# Substitutions in a minibinder against an NADPH-dependent FMN reductase-like protein

The target is an NADPH-dependent FMN reductase-like domain-containing protein from a Chloroflexota bacterium.

Target sequence: MKAVAISGSPRSPSKSRALAELALRVLTERGEEGRLIDLAALPAEALLGRAQSPELEEATSAVAESDVLIAATPTYRALYTGLLKCFFDLMPPAYLAGKRCIGLQTGIAAEHALSPEYGLRPLFASLDCITSAVLYARDDEFENGVPGEALTERVRSVLLSY

Starting binder sequence: MSEEEEEEFEEEEEEAEEEFRRSLRKVLRGMAELLRRALRSGGGGAEEEIARIIRMYARLIKALIRRYRFRMAEIRRRRRAR

This is the structural model for those sequences.
């Protein structure tokens, strides 16, 4: 089984990236192969759909080969980042069919707790991923940028419930 | 193994097959749509675009087959164990 985690934060370090790394550790501890793709490191012109790049092709190929896709993002304007959307916009039709998709979103505001349900889940479904789960983590559930114990167990539960 | 357990394994296998066929159908439909668009556009580079589409979707199909085989192997392993 192959897992790919997408970090959609334009900043580094980031709490959402820390969640993506945690999720990959959980899956690789079970013997799965794991890879992190940092969208902020991809060429901007390629992400805007205005140029080809080997880095972008490698990233989309890794998603194609994966069985589990993890998308991690901070909350920008009540939703996932524009950086994440740029990458998803480049995926061809049905690109996530048959995959399990996990959305990990971080934010300050409690009012955004349902944002992954209204944003990330439909985004996954638009590419034909029906088997998905999402999680909203508040910033205060991290300790010095590291997921706290309770948050770690929530991430583990979401990943291992299937 | 009881008849109820045997029936449950058969249902799991049928579900795995149905999921695979449904996903494959969606993938083939998506590929056909992109190929049609590439053919309608024409012009320079159409052959390269078609080749790129085929390469992308071949990776998707290989992943679907691998997941299906893995799932079937796991069902059969559990069936033999009980």
């Amino acid at each position: 089984m192959k897992a790919v985690a997408i970090s959609g934060s334009p900043r580094s370090p980031s709490k959402s990236r820390a969640l993506a790394e945690l999720a990959l550790r959980v899956l690789t501890e079970r013997g799965e192969e794991g890879r992190l793709i940092d969208l902020a490191a991809l060429p901007a012109e390629a992400l805007l759909g205005r140029a080809q790049s080997p880095e972008l092709e490698e990233a989309t190929s890794a998603v194609a080969e994966s069985d589990v896709l993890i998308a991690a993002t901070p909350t920008y304007r009540a939703l996932y980042t524009g950086l994440l959307k740029c990458f998803f916009d480049l995926m061809p039709p049905a690109y996530l069919a048959g995959k399990r998709c996990i959305g990990l979103q971080t934010g300050i505001a409690a009012e955004h707790a349902l944002s992954p349900e209204y944003g990330l889940r439909p985004l996954f479904a638009s590419l034909d991923c029906i088997t998905s789960a999402v999680l909203y983590a508040r910033d205060d559930e991290f300790e010095n940028g590291v997921p706290g114990e309770a948050l770690t167990e929530r991430v583990r539960s979401v990943l291992l419930s299937y | 193994m009881s008849e109820e357990e045997e029936e449950e394994f058969e249902e799991e296998e049928e579900e795995a097959e149905e999921e695979f066929r449904r996903s494959l159908r969606k993938v083939l439909r998506g590929m056909a749509e992109l190929l049609r668009r590439a053919l309608r556009s024409g012009g320079g580079g159409a052959e390269e675009e078609i080749a790129r589409i085929i390469r992308m979707y071949a990776r998707l199909i290989k992943a679907l087959i691998r997941r299906y085989r893995f799932r079937m192997a796991e069902i059969r392993r559990r069936r033999r164990a009980r």

All structures and binding effects described here come from computation, not measurement.

## Round 1: Arg59 to tyrosine, Leu60 to methionine

The binder bearing tyrosine in place of Arg59 and methionine in place of Leu60 is predicted to fall far below the starting design, which remains the reference. Both positions lie in the binder's second helix. Arg59 hydrogen-bonds to target Ser61 and forms a salt bridge with target Glu65, whereas tyrosine offers only packing. Methionine keeps leucine's contacts with target Ala64 and Tyr95. The lost polar interactions may be costly, but neither substitution is isolated.

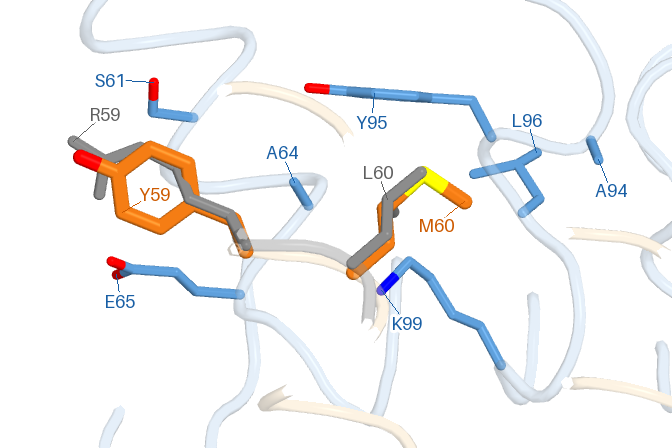
Tyrosine in place of Arg59 and methionine in place of Leu60 near target Ser61, Ala64, Glu65 and Tyr95, with old side chains gray, new ones orange and target residues blue. Each close-up shows one of several predicted models, with close polar atoms joined by dashes; the text follows the consensus of the predictions, so the two can differ.

## Round 2: Glu14 to arginine, Leu34 to methionine

Arginine in place of Glu14, with methionine in place of Leu34, seems to help predicted binding, and both are carried into a new reference. Position 14, in the first helix, makes no lasting target contact with either side chain. Met34 rests on target Pro92 and Pro93, as leucine does, while binder Met56 gains contact with target Tyr95. Flexible methionine may fit the proline rings better, although the charge reversal could also contribute.

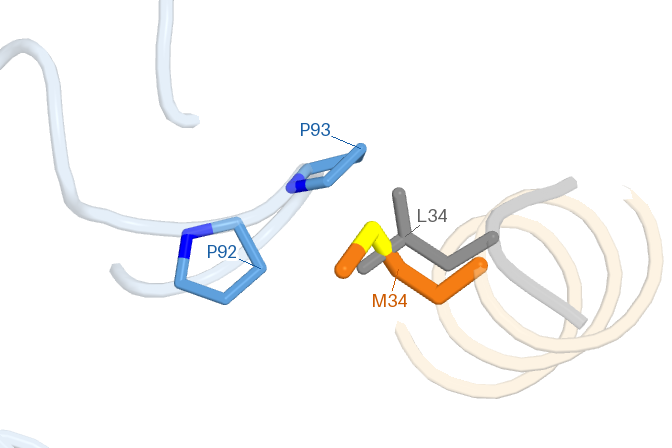
Methionine in place of Leu34, beside target Pro92 and Pro93.

## Round 3: Lys26 to alanine, Val27 to leucine

Our model suggests that alanine in place of Lys26, with leucine in place of Val27, enhances recognition of the target. This variant becomes the reference. Alanine preserves contact with target Asp128, and leucine packs against target Ala94 and Ala97, which valine only grazes. Binder Glu19 and Arg22 now reach target Ile130, and Glu19 hydrogen-bonds to target Thr131, though some second-helix packing is lost. Together the substitutions plausibly seat the first helix better against these loops.

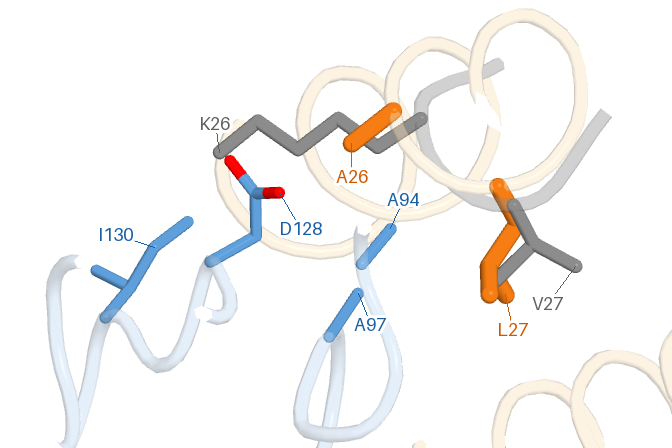
Alanine in place of Lys26 and leucine in place of Val27, with target Ala94, Ala97, Asp128 and Ile130.

## Round 4: Gly30 to alanine, Ala63 to asparagine

Alanine in place of Gly30 and asparagine in place of Ala63 render the binder about equally potent in prediction, so the reference stands. The methyl group of Ala30 firms up a marginal contact with target Pro93. Asn63 trades packing on target Glu65 for a hydrogen bond to the backbone of target Ala64. Binder Arg59 gains a salt bridge with Glu65, but binder Arg66 loses its bond to that residue's backbone. Gains and losses may cancel.

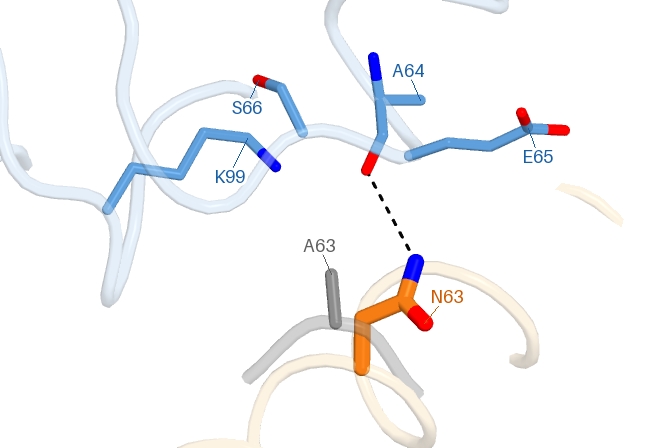
Asparagine in place of Ala63, near target Ala64, Glu65 and Ser66.

## Round 5: Ala63 to asparagine, Phe70 to arginine

The binder bearing asparagine in place of Ala63 and arginine in place of Phe70 is predicted to perform like the reference, and neither substitution is kept. Asn63 again bonds to the target Ala64 backbone, with the same exchange between binder Arg59 and Arg66. Arg70 retains phenylalanine's contact with target Met1 and adds a salt bridge with target Asp67. Such exposed polar interactions compete with water, which may limit their value.

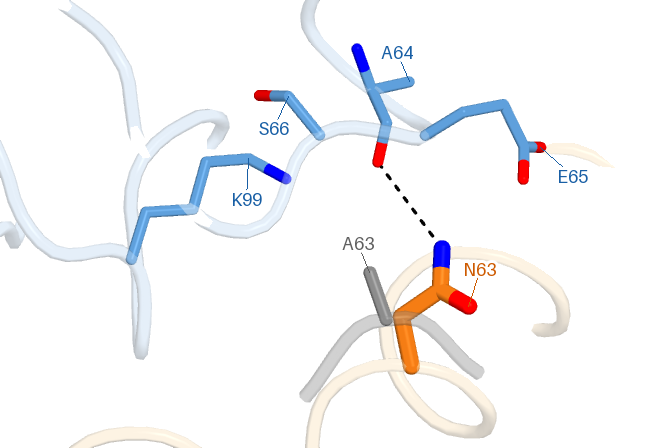
Asparagine in place of Ala63, alongside target Ala64, Glu65 and Lys99.

## Round 6: Leu60 to tyrosine, Glu74 to lysine

Tyrosine in place of Leu60, with lysine in place of Glu74, seems to hurt predicted binding, leaving the reference unchanged. Tyr60 keeps target Ala64 and Tyr95 and extends to target Pro92. However, binder Met56 loses Tyr95 and binder Ala63 loses target Glu65, suggesting that the ring displaces its neighbors. Neither side chain at position 74 engages the target consistently.

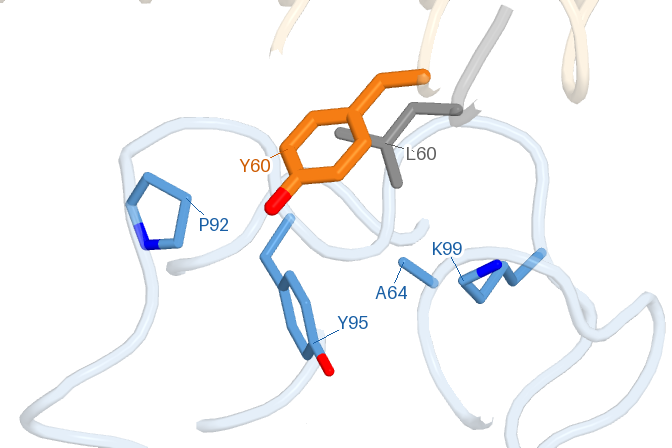
Tyrosine in place of Leu60, among target Ala64, Pro92 and Tyr95.

## Round 7: Arg22 to isoleucine, Phe70 to arginine

Our model suggests that isoleucine in place of Arg22, with arginine in place of Phe70, has little effect on recognition. The reference is retained. Isoleucine lies against target Ile130 as arginine does, so this contact probably needs only an aliphatic surface. Arg70 again touches target Met1 and pairs with target Asp67 without evident benefit.

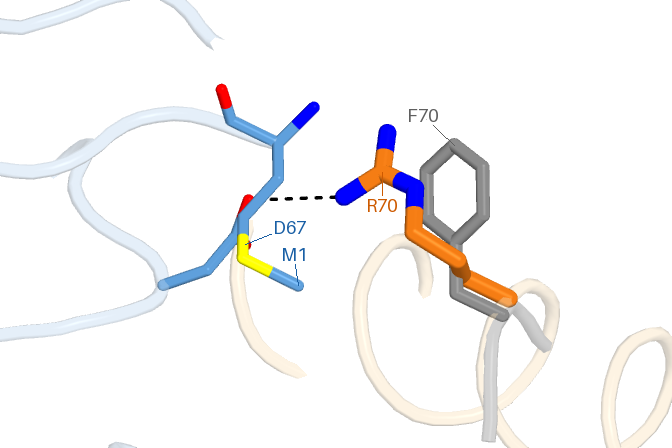
Arginine in place of Phe70, with target Met1 and Asp67.

## Round 8: Glu19 to arginine, Tyr57 to phenylalanine

Arginine in place of Glu19 and phenylalanine in place of Tyr57 render the binder far less potent in prediction, and both are discarded. Glu19 packs on target Ile130 and hydrogen-bonds to target Thr131, whereas arginine scarcely reaches either. Phenylalanine lacks the hydroxyl through which Tyr57 bonds to the backbone of target Pro93. Each helix thus loses a polar anchor, and either loss could matter.

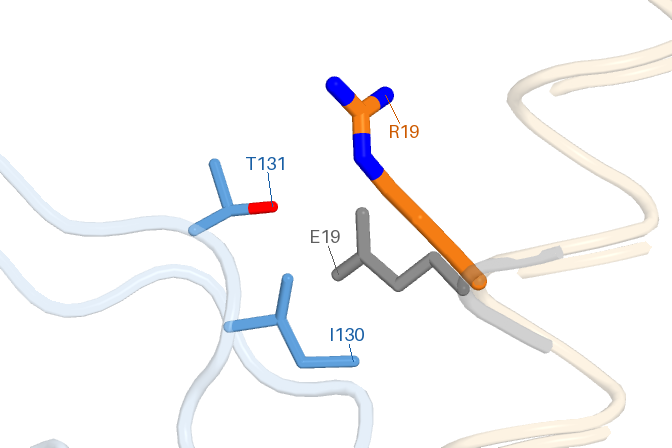
Arginine in place of Glu19, near target Ile130 and Thr131.

## Round 9: Ala26 to arginine, Leu60 to methionine

The binder bearing arginine in place of Ala26 and methionine in place of Leu60 is predicted to underperform the reference by a wide margin and is set aside. Arg26 gains a salt bridge with target Asp128, but binder Glu19 and Arg22 lose their hold on the target's Ile130–Thr131 segment. Those contacts are also absent with lysine at position 26, so a long side chain may prop the helix away. Met60 keeps leucine's partners but could share responsibility.

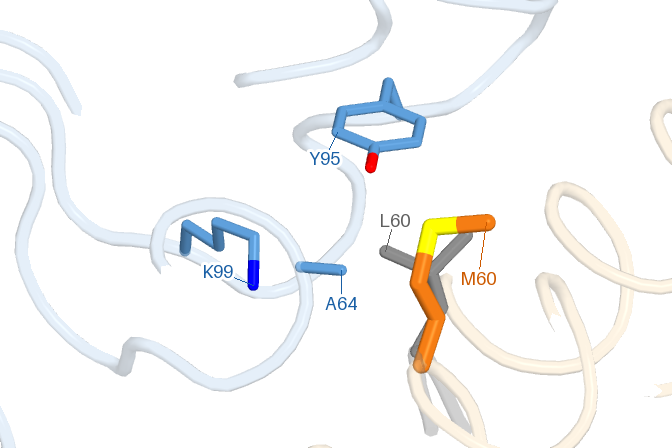
Methionine in place of Leu60, with target Ala64, Tyr95 and Lys99.

## Round 10: Leu27 to methionine, Arg66 to lysine

Methionine in place of Leu27, with lysine in place of Arg66, seems to weaken predicted binding, so the reference holds. Met27 keeps target Ala97 but loses Ala94, and binder Glu19 and Ala26 disengage. Lys66 sustains neither arginine's salt bridge with target Asp67 nor its bond to the target Glu65 backbone, although binder Arg67 takes over the salt bridge. Charge alone apparently cannot replace the guanidinium group's multiple hydrogen-bond donors.

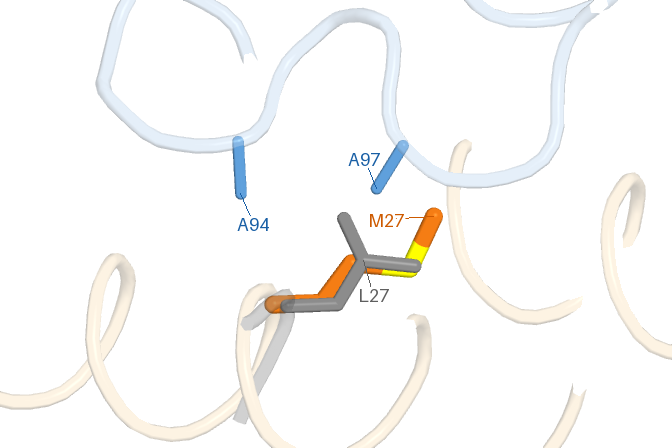
Methionine in place of Leu27, facing target Ala94 and Ala97.

## Round 11: Arg59 to tyrosine, Leu60 to isoleucine

Our model suggests that tyrosine in place of Arg59, with isoleucine in place of Leu60, severely hinders recognition. Neither is adopted. Tyr59 adds target Ala64 to the existing contact with target Glu65, Ile60 keeps leucine's partners, and binder Ala63 loses Glu65. These modest changes do not explain so large a decline. An uncharged ring may suit the acidic Glu65 poorly, and β-branched isoleucine may fit the helix less well.

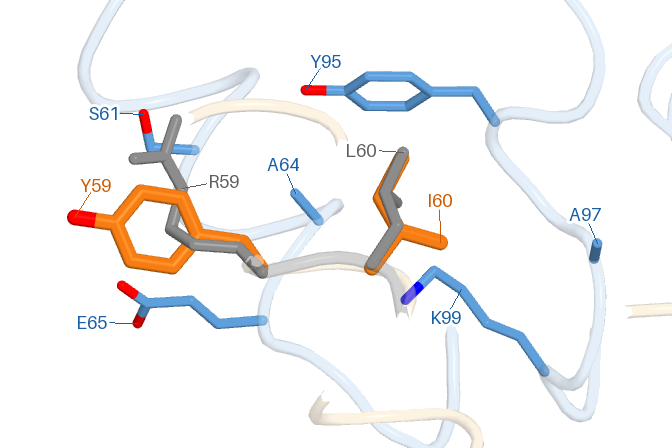
Tyrosine in place of Arg59 and isoleucine in place of Leu60, near target Ala64, Glu65 and Tyr95.

## Round 12: Leu27 to methionine, Glu74 to leucine

Methionine in place of Leu27 and leucine in place of Glu74 render the binder less potent in prediction, and the reference is unchanged. As in round 10, Met27 misses target Ala94, and binder Glu19 releases target Ile130 and Thr131. Position 74 stays clear of the target. The recurrence with Arg66 intact suggests that leucine's branched tip helps position the first helix.

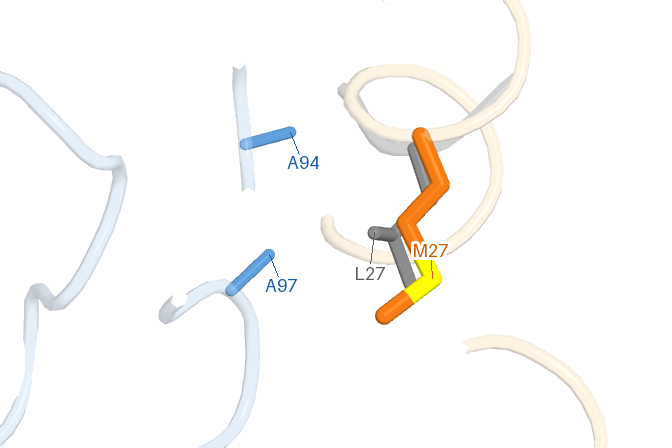
Methionine in place of Leu27, beside target Ala94 and Ala97.

## Round 13: Tyr57 to proline, Arg59 to phenylalanine

The binder bearing proline in place of Tyr57 and phenylalanine in place of Arg59 is predicted to fare far worse than the reference and is dropped. The complex cannot be modelled reliably, so its contacts are unknown. Proline removes the hydroxyl that bonds to target Pro93 and probably disrupts the second helix, while phenylalanine removes the positive charge near target Glu65.

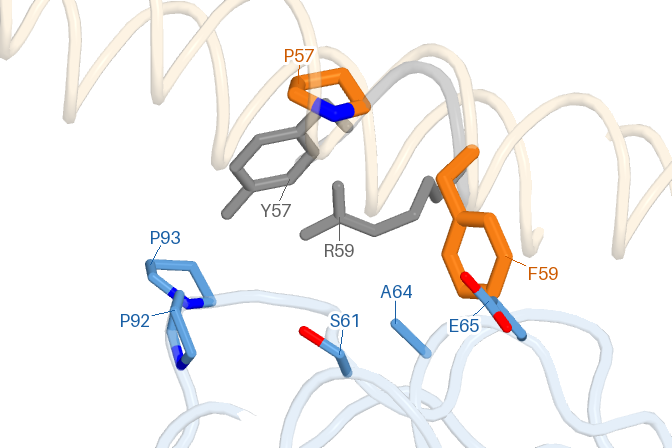
Proline in place of Tyr57 and phenylalanine in place of Arg59, laid onto the reference pose near target Ser61, Glu65, Pro92 and Pro93.

## Round 14: Arg59 to lysine, Glu74 to alanine

Lysine in place of Arg59, with alanine in place of Glu74, seems neutral for predicted binding and is not carried forward. The reference's Arg59 only packs against target Glu65, whereas lysine forms a salt bridge with it and hydrogen-bonds to target Ser61. Ala74, like glutamate, has no stable partner. Set against the aromatic variants, this suggests that position 59 favors a flexible cation.

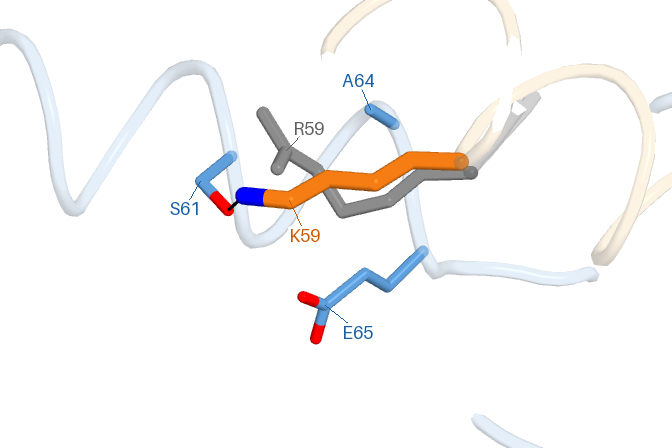
Lysine in place of Arg59, with target Ser61, Ala64 and Glu65.

## Round 15: Leu60 to valine, Glu74 to histidine

Our model suggests that valine in place of Leu60, with histidine in place of Glu74, hinders recognition, and the reference stays. Valine still touches target Ala64 and Tyr95, while binder Glu19 loses its packing on target Ile130. Because position 74 remains outside the interface and tolerates alanine, the likelier cause is that the shorter valine fills leucine's site less well.

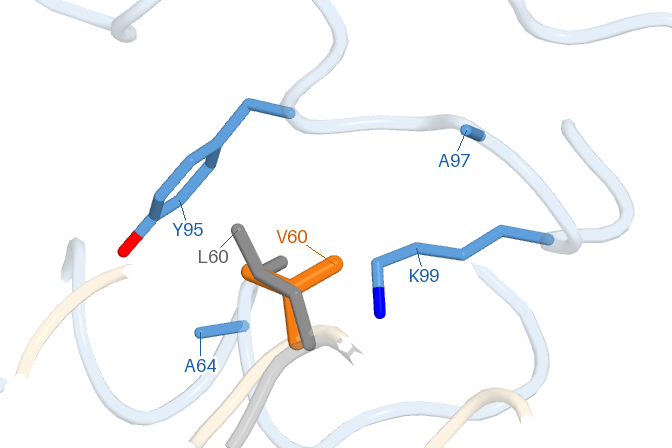
Valine in place of Leu60, near target Ala64, Tyr95 and Ala97.

## Round 16: Leu60 to arginine, Arg66 to tyrosine

Arginine in place of Leu60 and tyrosine in place of Arg66 render the binder much less potent in prediction, so neither is retained. Arg60 hydrogen-bonds to the backbones of target Ala64, Tyr95 and Ala97, but brings its charge close to target Lys99. Tyr66 gives up arginine's interactions with target Glu65 and Asp67. Repulsion, charge burial and the lost salt bridge plausibly outweigh the new bonds.

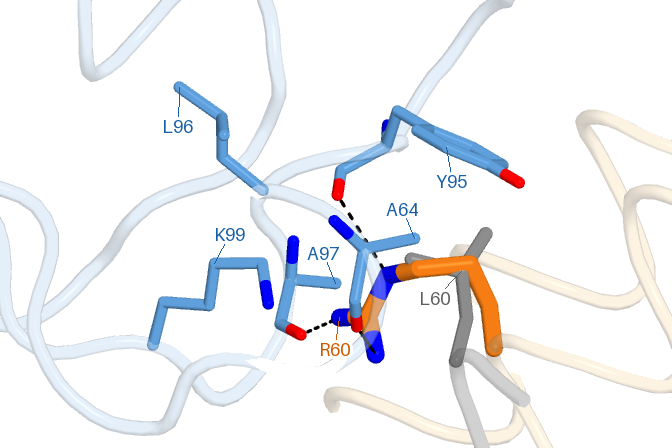
Arginine in place of Leu60, among target Ala64, Tyr95, Ala97 and Lys99.

## Round 17: Tyr57 to phenylalanine, Leu64 to phenylalanine

The binder bearing phenylalanine in place of both Tyr57 and Leu64 is predicted to rank far below the reference, which is kept. Binder Phe64 packs against target Gly98, which leucine only brushes. Phe57 again loses the hydrogen bond to the target Pro93 backbone. This loss is shared with round 8 and points to the tyrosine hydroxyl, although crowding by Phe64 is not excluded.

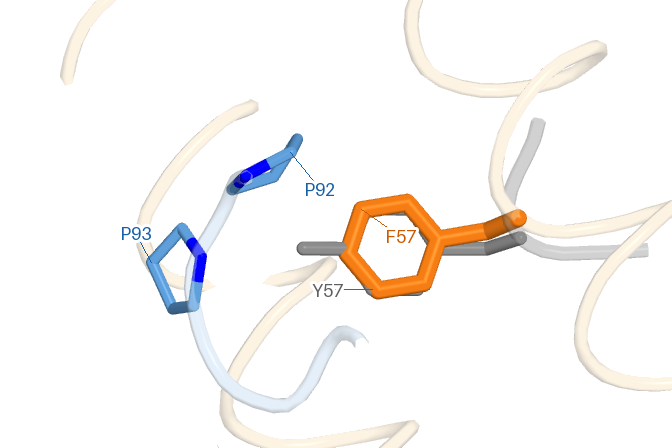
Phenylalanine in place of Tyr57, beside target Pro92 and Pro93.

## The resulting design

The best design is the reference from round 3, with arginine in place of Glu14, alanine in place of Lys26, leucine in place of Val27 and methionine in place of Leu34. It is predicted to bind far better than the starting design, and its interface is modelled with confidence.

Final binder sequence: MSEEEEEEFEEEEREAEEEFRRSLRALLRGMAEMLRRALRSGGGGAEEEIARIIRMYARLIKALIRRYRFRMAEIRRRRRAR

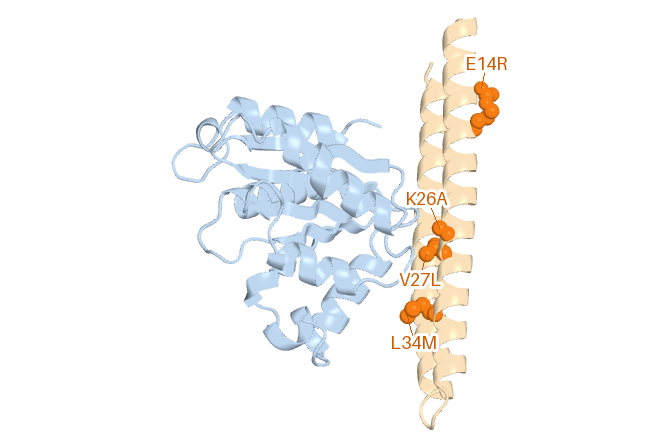
The whole final complex, with the target pale blue, the binder pale orange and side chains that differ from the start as orange spheres.

## What the target wants from a binder

The predictions favor closely fitted nonpolar side chains against the target's Pro92–Gly98 loop: Leu27 on target Ala94 and Ala97, Met34 on target Pro92 and Pro93, and Leu60 on target Ala64 and Tyr95, supported by binder Met56. A small residue at binder position 26 appears to let Glu19 reach target Ile130 and Thr131.

The favored polar groups are the Tyr57 hydroxyl at the target Pro93 backbone, arginine or lysine at position 59 near target Glu65, and Arg66 at target Glu65 and Asp67. Binder Ser23 and Arg67, neither varied here, bond to the target Gly98 backbone. Positions 22, 30, 63 and 70 tolerate the substitutions tried, without predicted gain.

The predictions disfavor long basic residues at position 26, methionine at 27, loss of the hydroxyl at 57, aromatic rings at 59, and every tested replacement of Leu60 or Arg66. Because all substitutions come in pairs, these preferences are inferences. Across the rounds, preserving the fit of both helices appears to matter more than adding a salt bridge or hydrogen bond.